# Recognizing the Surface of a 2Fe-2S Domain: A Minibinder Case Study

## The target and its site

The target was a 2Fe-2S iron-sulfur cluster binding domain-containing protein from Cellvibrionales. Domains of this family hold their cluster with cysteine side chains.

Target sequence: MPKLVFENIDGSEQIVEAPVGHSVMLCAVEANVEAILADCGGACSCATCHCYVEGGVFPDPDPIESQMLGLVEDLKPESRLSCQLDVTDEMDGLRIKLPASQG

The binder was a minibinder of 94 residues, built largely from helices.

Starting design: QMEFKSVDDLIDAAADNAERMRKAGMTAEQAKEFASQFDEKSMKDYLEKASPNKRISFLAFMGIYEAGGGDAKEGVREVLDKYGLAKYFNIENQ

Predicted structure:
Amino acid sequence: MPKLVFENIDGSEQIVEAPVGHSVMLCAVEANVEAILADCGGACSCATCHCYVEGGVFPDPDPIESQMLGLVEDLKPESRLSCQLDVTDEMDGLRIKLPASQG
Amino acid sequence: QMEFKSVDDLIDAAADNAERMRKAGMTAEQAKEFASQFDEKSMKDYLEKASPNKRISFLAFMGIYEAGGGDAKEGVREVLDKYGLAKYFNIENQ
């Protein structure tokens, strides 16, 4: 089972069990990662699951995610919506950086 | 598996998503920008491959665009009728 490393803005870390096939958002919510609010439960309609992930790990954002990313606070090239990121068995140790707030 | 009891329940679900998008700051202008990426063929191609959650979000986006700042529920209904999209959703009694 892969483990994800959630890194808060202050540098603190939380290591989370990440079942393959779950979204990164679901893993964060189940582990009570405070910075991931998930107000819409993963419907990609609220932009409250914003995180930063290095490029090339996940497929590029689809049109829905790309449009919703335009609403996040502190948008960066590595910004993703964690509800759109599906865990695979090759992602053990993947670092997920968290924004200071979800806007 | 996302399942709806009726077309009205589907419309209600998509309208709820549209209102969340509006609360998050989505405008009719931004929804127009999204809609401009699709013609009828590419819309249907996207919906055939999309997960249930993405299908609802797609309908919500198109509903905001159709509403033009008005009632999102009415916009969703008009999109469903205009493009015949109910067939992409699991509606009870099929």
């Amino acid at each position: 089972m892969p483990k994800l490393v959630f890194e808060n803005i202050d540098g603190s870390e939380q290591i989370v069990e990440a079942p393959v096939g779950h979204s990164v958002m679901l893993c964060a919510v189940e582990a009570n990662v405070e910075a991931i609010l998930a107000d819409c439960g993963g419907a990609c309609s609220c932009a409250t699951c914003h995180c930063y992930v290095e490029g090339g790990v996940f497929p590029d954002p689809d049109p829905i995610e790309s449009q919703m990313l335009g609403l996040v606070e502190d948008l960066k090239p590595e910004s993703r919506l964690s509800c759109q990121l599906d865990v695979t068995d090759e992602m053990d140790g993947l670092r997920i950086k968290l924004p200071a707030s979800q806007g | 598996q996302m399942e709806f009891k009726s077309v009205d329940d589907l419309i209600d679900a998509a309208a709820d998503n549209a209102e969340r998008m509006r609360k998050a700051g989505m405008t009719a202008e931004q929804a127009k920008e999204f809609a401009s990426q699709f013609d009828e063929k590419s819309m249907k191609d996207y919906l055939e491959k999309a997960s249930p959650n993405k299908r609802i979000s797609f309908l919500a986006f198109m509903g905001i665009y159709e509403a033009g700042g008005g009632d999102a529920k009415e916009g969703v209904r008009e999109v469903l009728d205009k493009y015949g999209l109910a067939k992409y959703f699991n509606i009870e009694n099929q």

The site on the target had two neighboring parts. One was a loop running from D39 to T48, rich in cysteines and small residues. The other was a helix that presented P63, I64, Q67, M68 and L71, with the acidic D62 just before it and Q84 close by. The surface therefore offered greasy patches, exposed backbone and a few acidic or polar groups. The starting design laid its helix 1 against the loop and its helices 2, 3 and 4 against the target's helix.

Every structure and every binding effect described here was computed, not measured at the bench, and should be read as a prediction.

## The target's helix and its edges

The first variant carried F61M, a replacement on the binder's helix 4. By the model's reckoning, it was a stronger binder than the starting design, and it became the running best. F61 had packed against the target's I64, Q67 and M68. M61 kept Q67 and M68 but gave up I64, which the binder's F58 now reached, while the binder's Y46 lost its own contact there. Methionine is greasy like phenylalanine but more flexible, which may have helped it settle on this mixed surface.

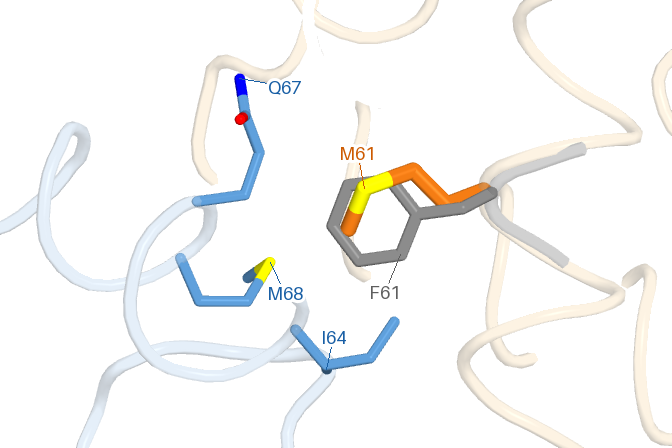
F61M in close-up, with the old side chain in gray, the new one in orange, and the target's I64, Q67 and M68 in blue. Here and below, any dashes link polar atoms that lie close in one sampled model; the discussion ignores those that don't recur across predictions.

The next variant carried E3K, in a loop near the start of the binder's chain. After E3K, the binder likely bound as before, and the running best stayed in place. The replacement reversed a charge, but neither E3 nor K3 had a steady contact with the target. Y46 picked up packing against the target's P63, with no clear effect on the prediction. A position this remote probably has little say in binding.

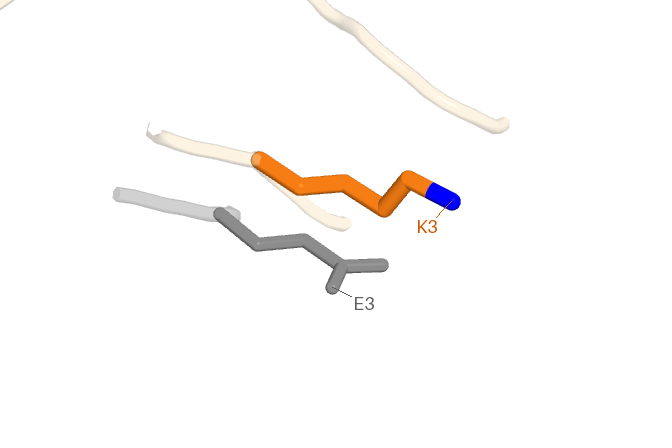
E3K in close-up, with no target residue close enough to be drawn.

F38S altered a binder loop beside the target's P63. Our model estimated that F38S diminished binding, so the variant was set aside. F38 had packed its aromatic ring against P63, whereas S38 had no steady contact with the target. New packing by the binder's K54 on C44 and by M61 on I64 did not make up the difference. Serine is probably too small and too polar to replace a large greasy side chain here.

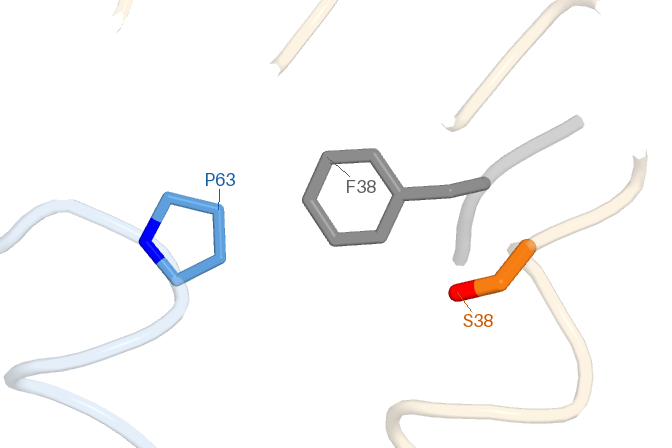
F38S in close-up, beside the target's P63.

## The cysteine loop

A24S moved attention to helix 1 of the binder, opposite the loop. The A24S variant was predicted to keep the affinity of the running best, which was not replaced. A24 had packed against the target's C46. The side chain of S24 instead formed a hydrogen bond to the backbone of C46. One modest contact seems to have been exchanged for another.

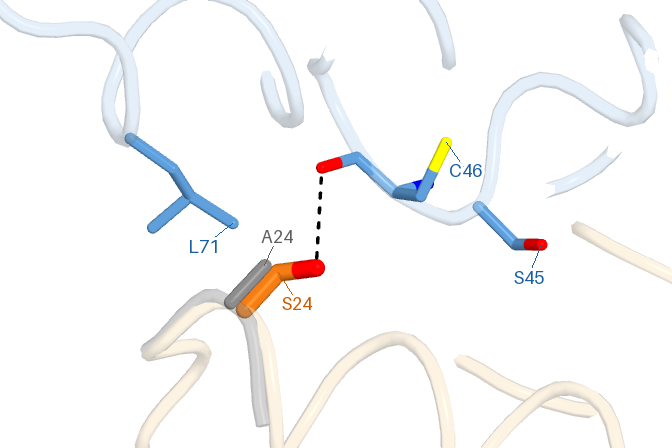
A24S in close-up, with the target's S45, C46 and L71.

M21Q lay on the same helix. By the model's reckoning, the M21Q variant was as good a binder as the running best, which carried on unchanged. M21 had packed against the target's S45 and M68 and shared a backbone-to-backbone hydrogen bond with S45. Q21 kept all of this. Elsewhere, Y46 gained packing on D62, P63 and I64, while the binder's N17 lost its hydrogen bond to S45. Because that backbone bond does not depend on side-chain chemistry, its survival may help explain the tolerance.

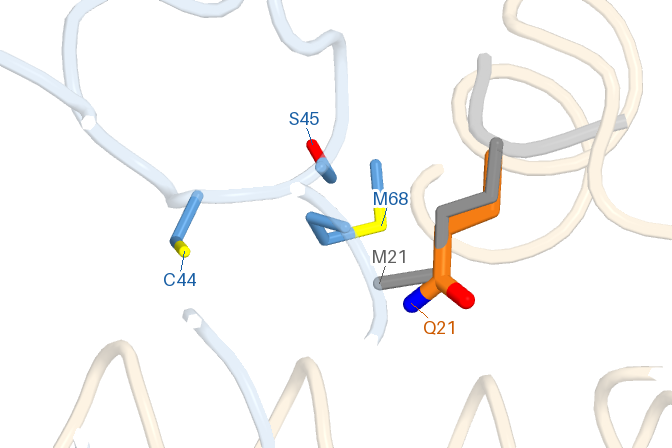
M21Q in close-up, with the target's C44, S45 and M68.

## The greasy face of the helix

F34W exchanged one aromatic residue for a larger one on the binder's helix 2. After F34W, the binder likely bound as before, and the running best was kept. F34 had packed against the target's P63, I64 and Q67. W34 held all three and added a side-chain hydrogen bond to the backbone of P63. Y46 also gained packing on P63, but M61 lost M68. Both residues are broad and aromatic, which suits this largely greasy patch.

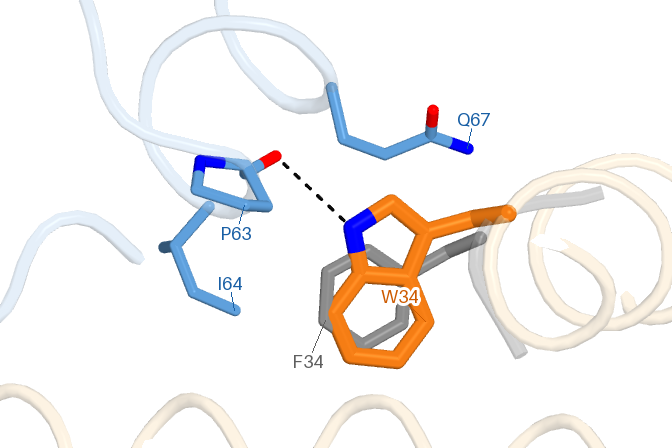
F34W in close-up, with the target's P63, I64 and Q67.

M61W returned to the helix 4 position that now held methionine. Our model estimated that M61W greatly diminished binding, and the variant was dropped. M61 had packed against the target's Q67 and M68. With W61, the model could not settle on a trustworthy arrangement of the two proteins, so there were no new contacts to interpret. Tryptophan's bulk is a plausible cause, since the smaller phenylalanine had at least been accommodated in the starting design.

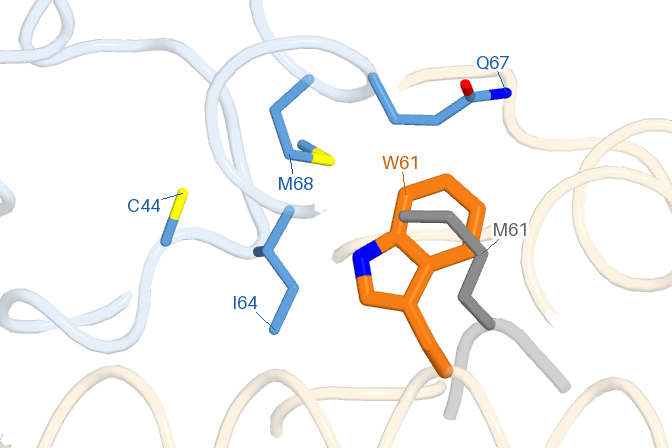
M61W in close-up, with the target's C44, I64, Q67 and M68.

Another variant combined F34K on helix 2 with F38R in the nearby loop. The F34K and F38R variant was predicted to lose a great deal of affinity, and the running best stood. F34 had covered the target's P63, I64 and Q67, and F38 had packed on P63. The model gave no reliable placement for the double variant. Two positive charges had replaced two aromatic rings over a mostly greasy patch, a likely mismatch, although the pair does not show how much each replacement contributed.

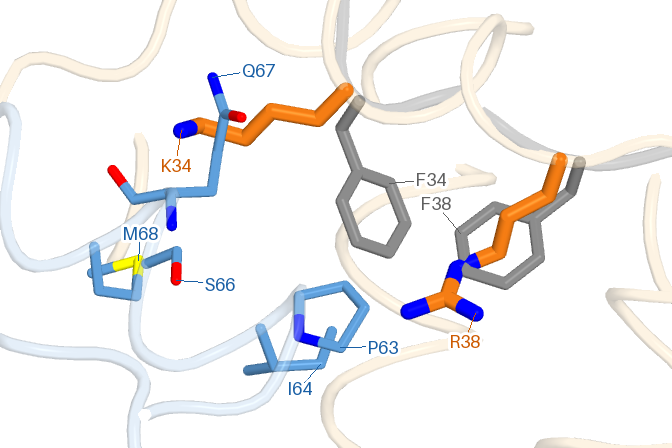
F34K and F38R, laid onto the earlier design's pose, near the target's P63, I64, S66, Q67 and M68.

## Between the loop and Q84

R20M on helix 1 and K54M on helix 4 were made together. By the model's reckoning, the R20M and K54M variant was a stronger binder than the running best, and it took that place. M20 kept R20's packing on the target's C40. K54 had formed a salt bridge with D62 and a hydrogen bond to Q84, while also packing on D62, I64 and Q84. M54 gave up the polar bonds and packed on C44, I64 and Q84. Y46 gained packing on D62, and the binder's S57 lost I64. Greasy side chains may suit these contacts better than charged ones, but the gain cannot be assigned to either replacement alone.

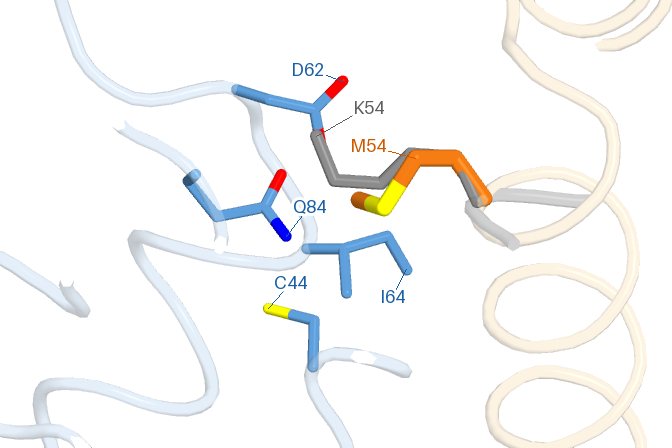
K54M in close-up, with the target's C44, D62, I64 and Q84.

M20S then tested one of those new methionines. After M20S, the binder likely bound as before, so the version with M20 was retained. M20 had packed on the target's C40. S20 packed on S45 instead, and its side chain formed a hydrogen bond to the backbone of S45. M54 also gained packing on D62. Polar contact with the loop apparently offset the loss of a greasy one.

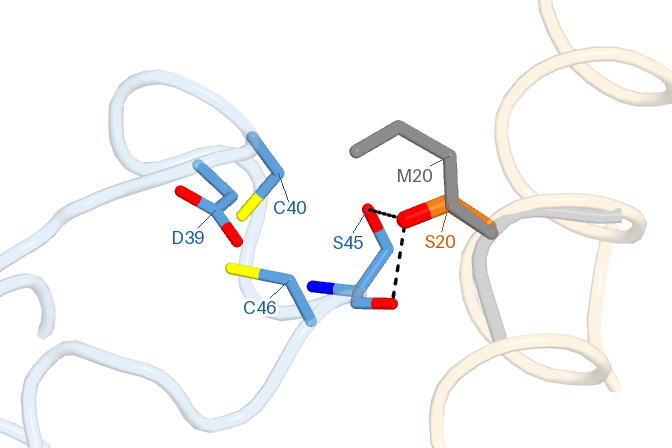
M20S in close-up, with the target's D39, C40, S45 and C46.

## The aromatic cluster near P63 and D62

F34L on helix 2 was paired with Y46I on helix 3. Our model estimated that F34L and Y46I together greatly diminished binding, and the running best held. F34 had packed on the target's P63, I64 and Q67. Y46 had packed on D62 and P63 and formed a hydrogen bond to D62. No dependable pose emerged for the variant. Both aromatic rings were gone, and isoleucine's side chain cannot form hydrogen bonds, but the separate costs remain unknown.

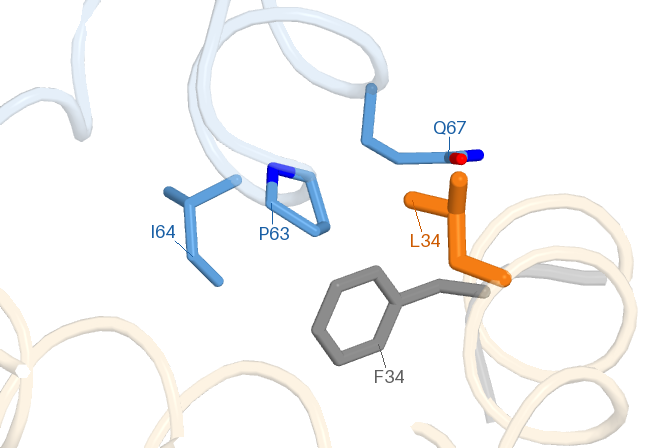
F34L, laid onto the earlier design's pose, near the target's P63, I64 and Q67.

M2L, near the start of the chain, came together with Q30N on helix 2. The M2L and Q30N variant was predicted to keep the affinity of the running best, which was left as it was. Neither M2 nor L2 had a steady contact with the target. At position 30, the binder's backbone made a hydrogen bond to Q67 both before and after. The binder's E33 gained a hydrogen bond to Q67, without a clear predicted benefit.

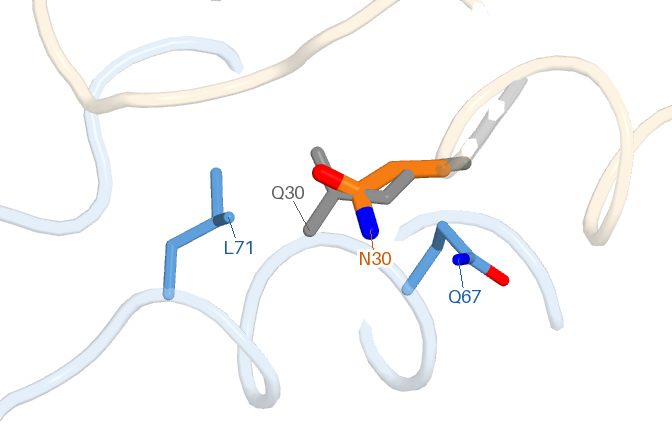
Q30N in close-up, with the target's Q67 and L71.

E33L followed on helix 2. By the model's reckoning, the E33L variant was as good a binder as the running best, which again remained. E33 had made only marginal contact with the target's Q67, and L33 had no steady contact at all. M20 gained packing on D39. With so little contact at stake, even a change from charged to greasy probably mattered little.

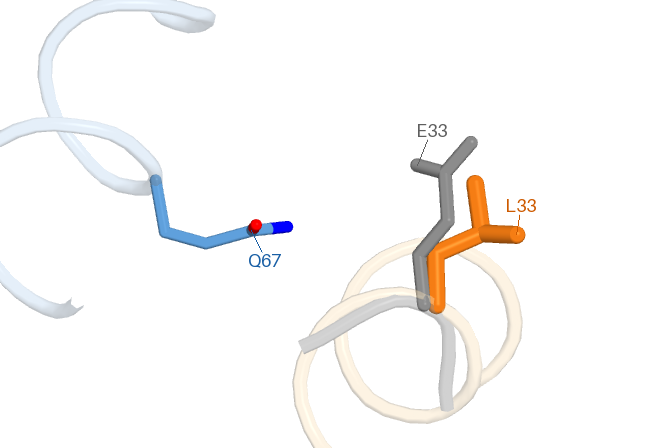
E33L in close-up, beside the target's Q67.

Y46F on helix 3 was combined with F58L on helix 4. After Y46F and F58L, the binder likely bound much more loosely, and the variant was rejected. Y46 had packed on the target's D62 and P63 and formed a hydrogen bond to D62. F46 packed on P63 and I64 but lost that bond, as phenylalanine has no hydroxyl. F58 had packed on I64, and L58 made only slight contact with it. Either loss could have contributed, and the pair does not separate them.

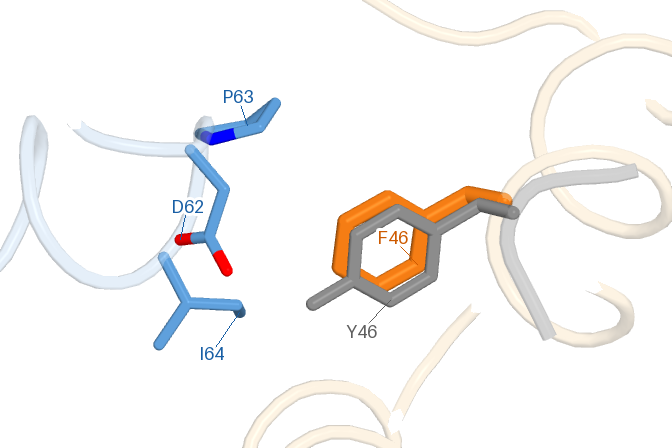
Y46F in close-up, with the target's D62, P63 and I64.

## D39 and the far end of the helix

A24H revisited the helix 1 position facing the loop. Our model estimated that A24H greatly boosted binding, making this variant the running best. A24 had packed only on the target's C46. H24 kept that contact, packed on D39 and formed a hydrogen bond to it. M20 also gained packing on D39, S45 and C46, while M61 lost M68. Histidine can form hydrogen bonds and may carry a positive charge, so it is a sensible partner for an acidic residue.

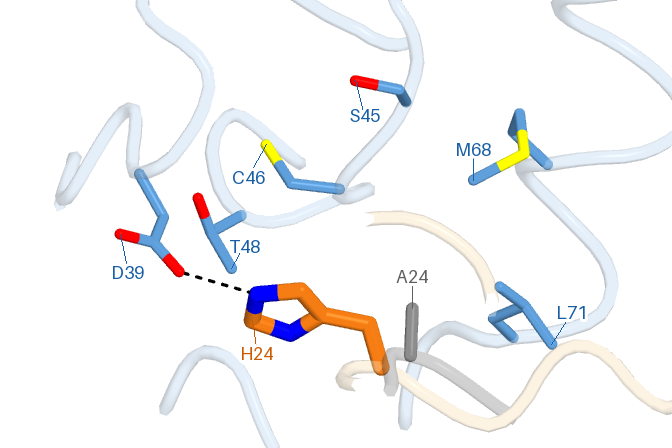
A24H in close-up, with the target's D39, S45, C46, T48, M68 and L71.

Q30N was then made on its own. The Q30N variant was predicted to keep the affinity of the running best, which did not change. The binder's backbone again held its hydrogen bond to the target's Q67. E33 gained a hydrogen bond to Q67 and M61 regained M68, but the binder's M26 lost its packing on Q67. A contact made by the backbone probably leaves some freedom in the side chain.

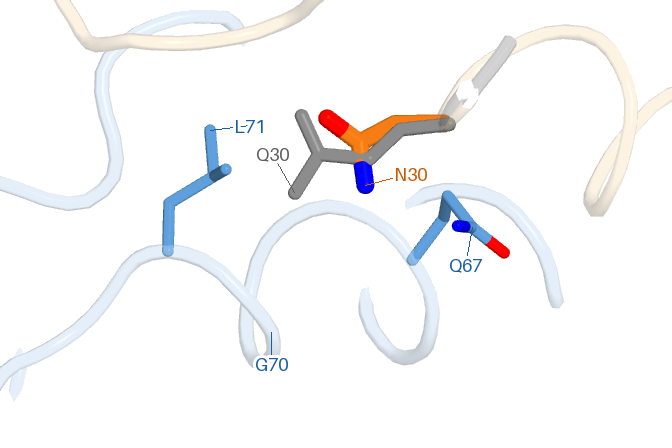
Q30N in close-up, with the target's Q67, G70 and L71.

## What this target wants from a binder

The overall best design carried F61M, R20M, K54M and A24H, and was predicted to bind far more strongly than the starting design.

Final design: QMEFKSVDDLIDAAADNAEMMRKHGMTAEQAKEFASQFDEKSMKDYLEKASPNMRISFLAMMGIYEAGGGDAKEGVREVLDKYGLAKYFNIENQ

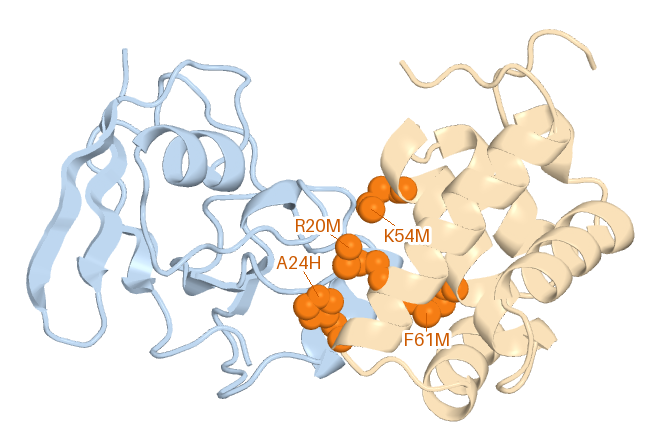
The whole final complex, with the target in pale blue, the binder in pale orange, and the side chains that differ from the start as orange spheres.

Against the target's helix, the predictions favor broad, greasy side chains on the binder. Position 34 accepted phenylalanine or tryptophan over P63, I64 and Q67, while lysine and leucine appeared there only in pairs that fared badly. Position 38 favored phenylalanine over serine against P63. At position 61, methionine was preferred to phenylalanine, and tryptophan was strongly disfavored, so greasiness helps only within a limit on size.

Position 46 is best left as tyrosine, which combines an aromatic ring with a hydrogen bond to D62. Both variants that changed it were predicted to be much weaker, though each also carried a second replacement. Methionine at position 54 belonged to a successful pair, so its own share is uncertain.

Against the loop, the clearest lesson is at position 24, where histidine reached the target's D39 and was strongly preferred to alanine, while serine brought no clear gain over alanine. Position 20 tolerated methionine or serine, and position 21 methionine or glutamine. Positions 3 and 33 were also permissive, as was position 30, where the backbone makes the contact.

The predictions therefore advise against placing positive charges over the greasy patch around P63 and I64, shrinking the side chain at position 38, or crowding position 61. They favor a polar partner for D39 beside a well-packed, mostly greasy core.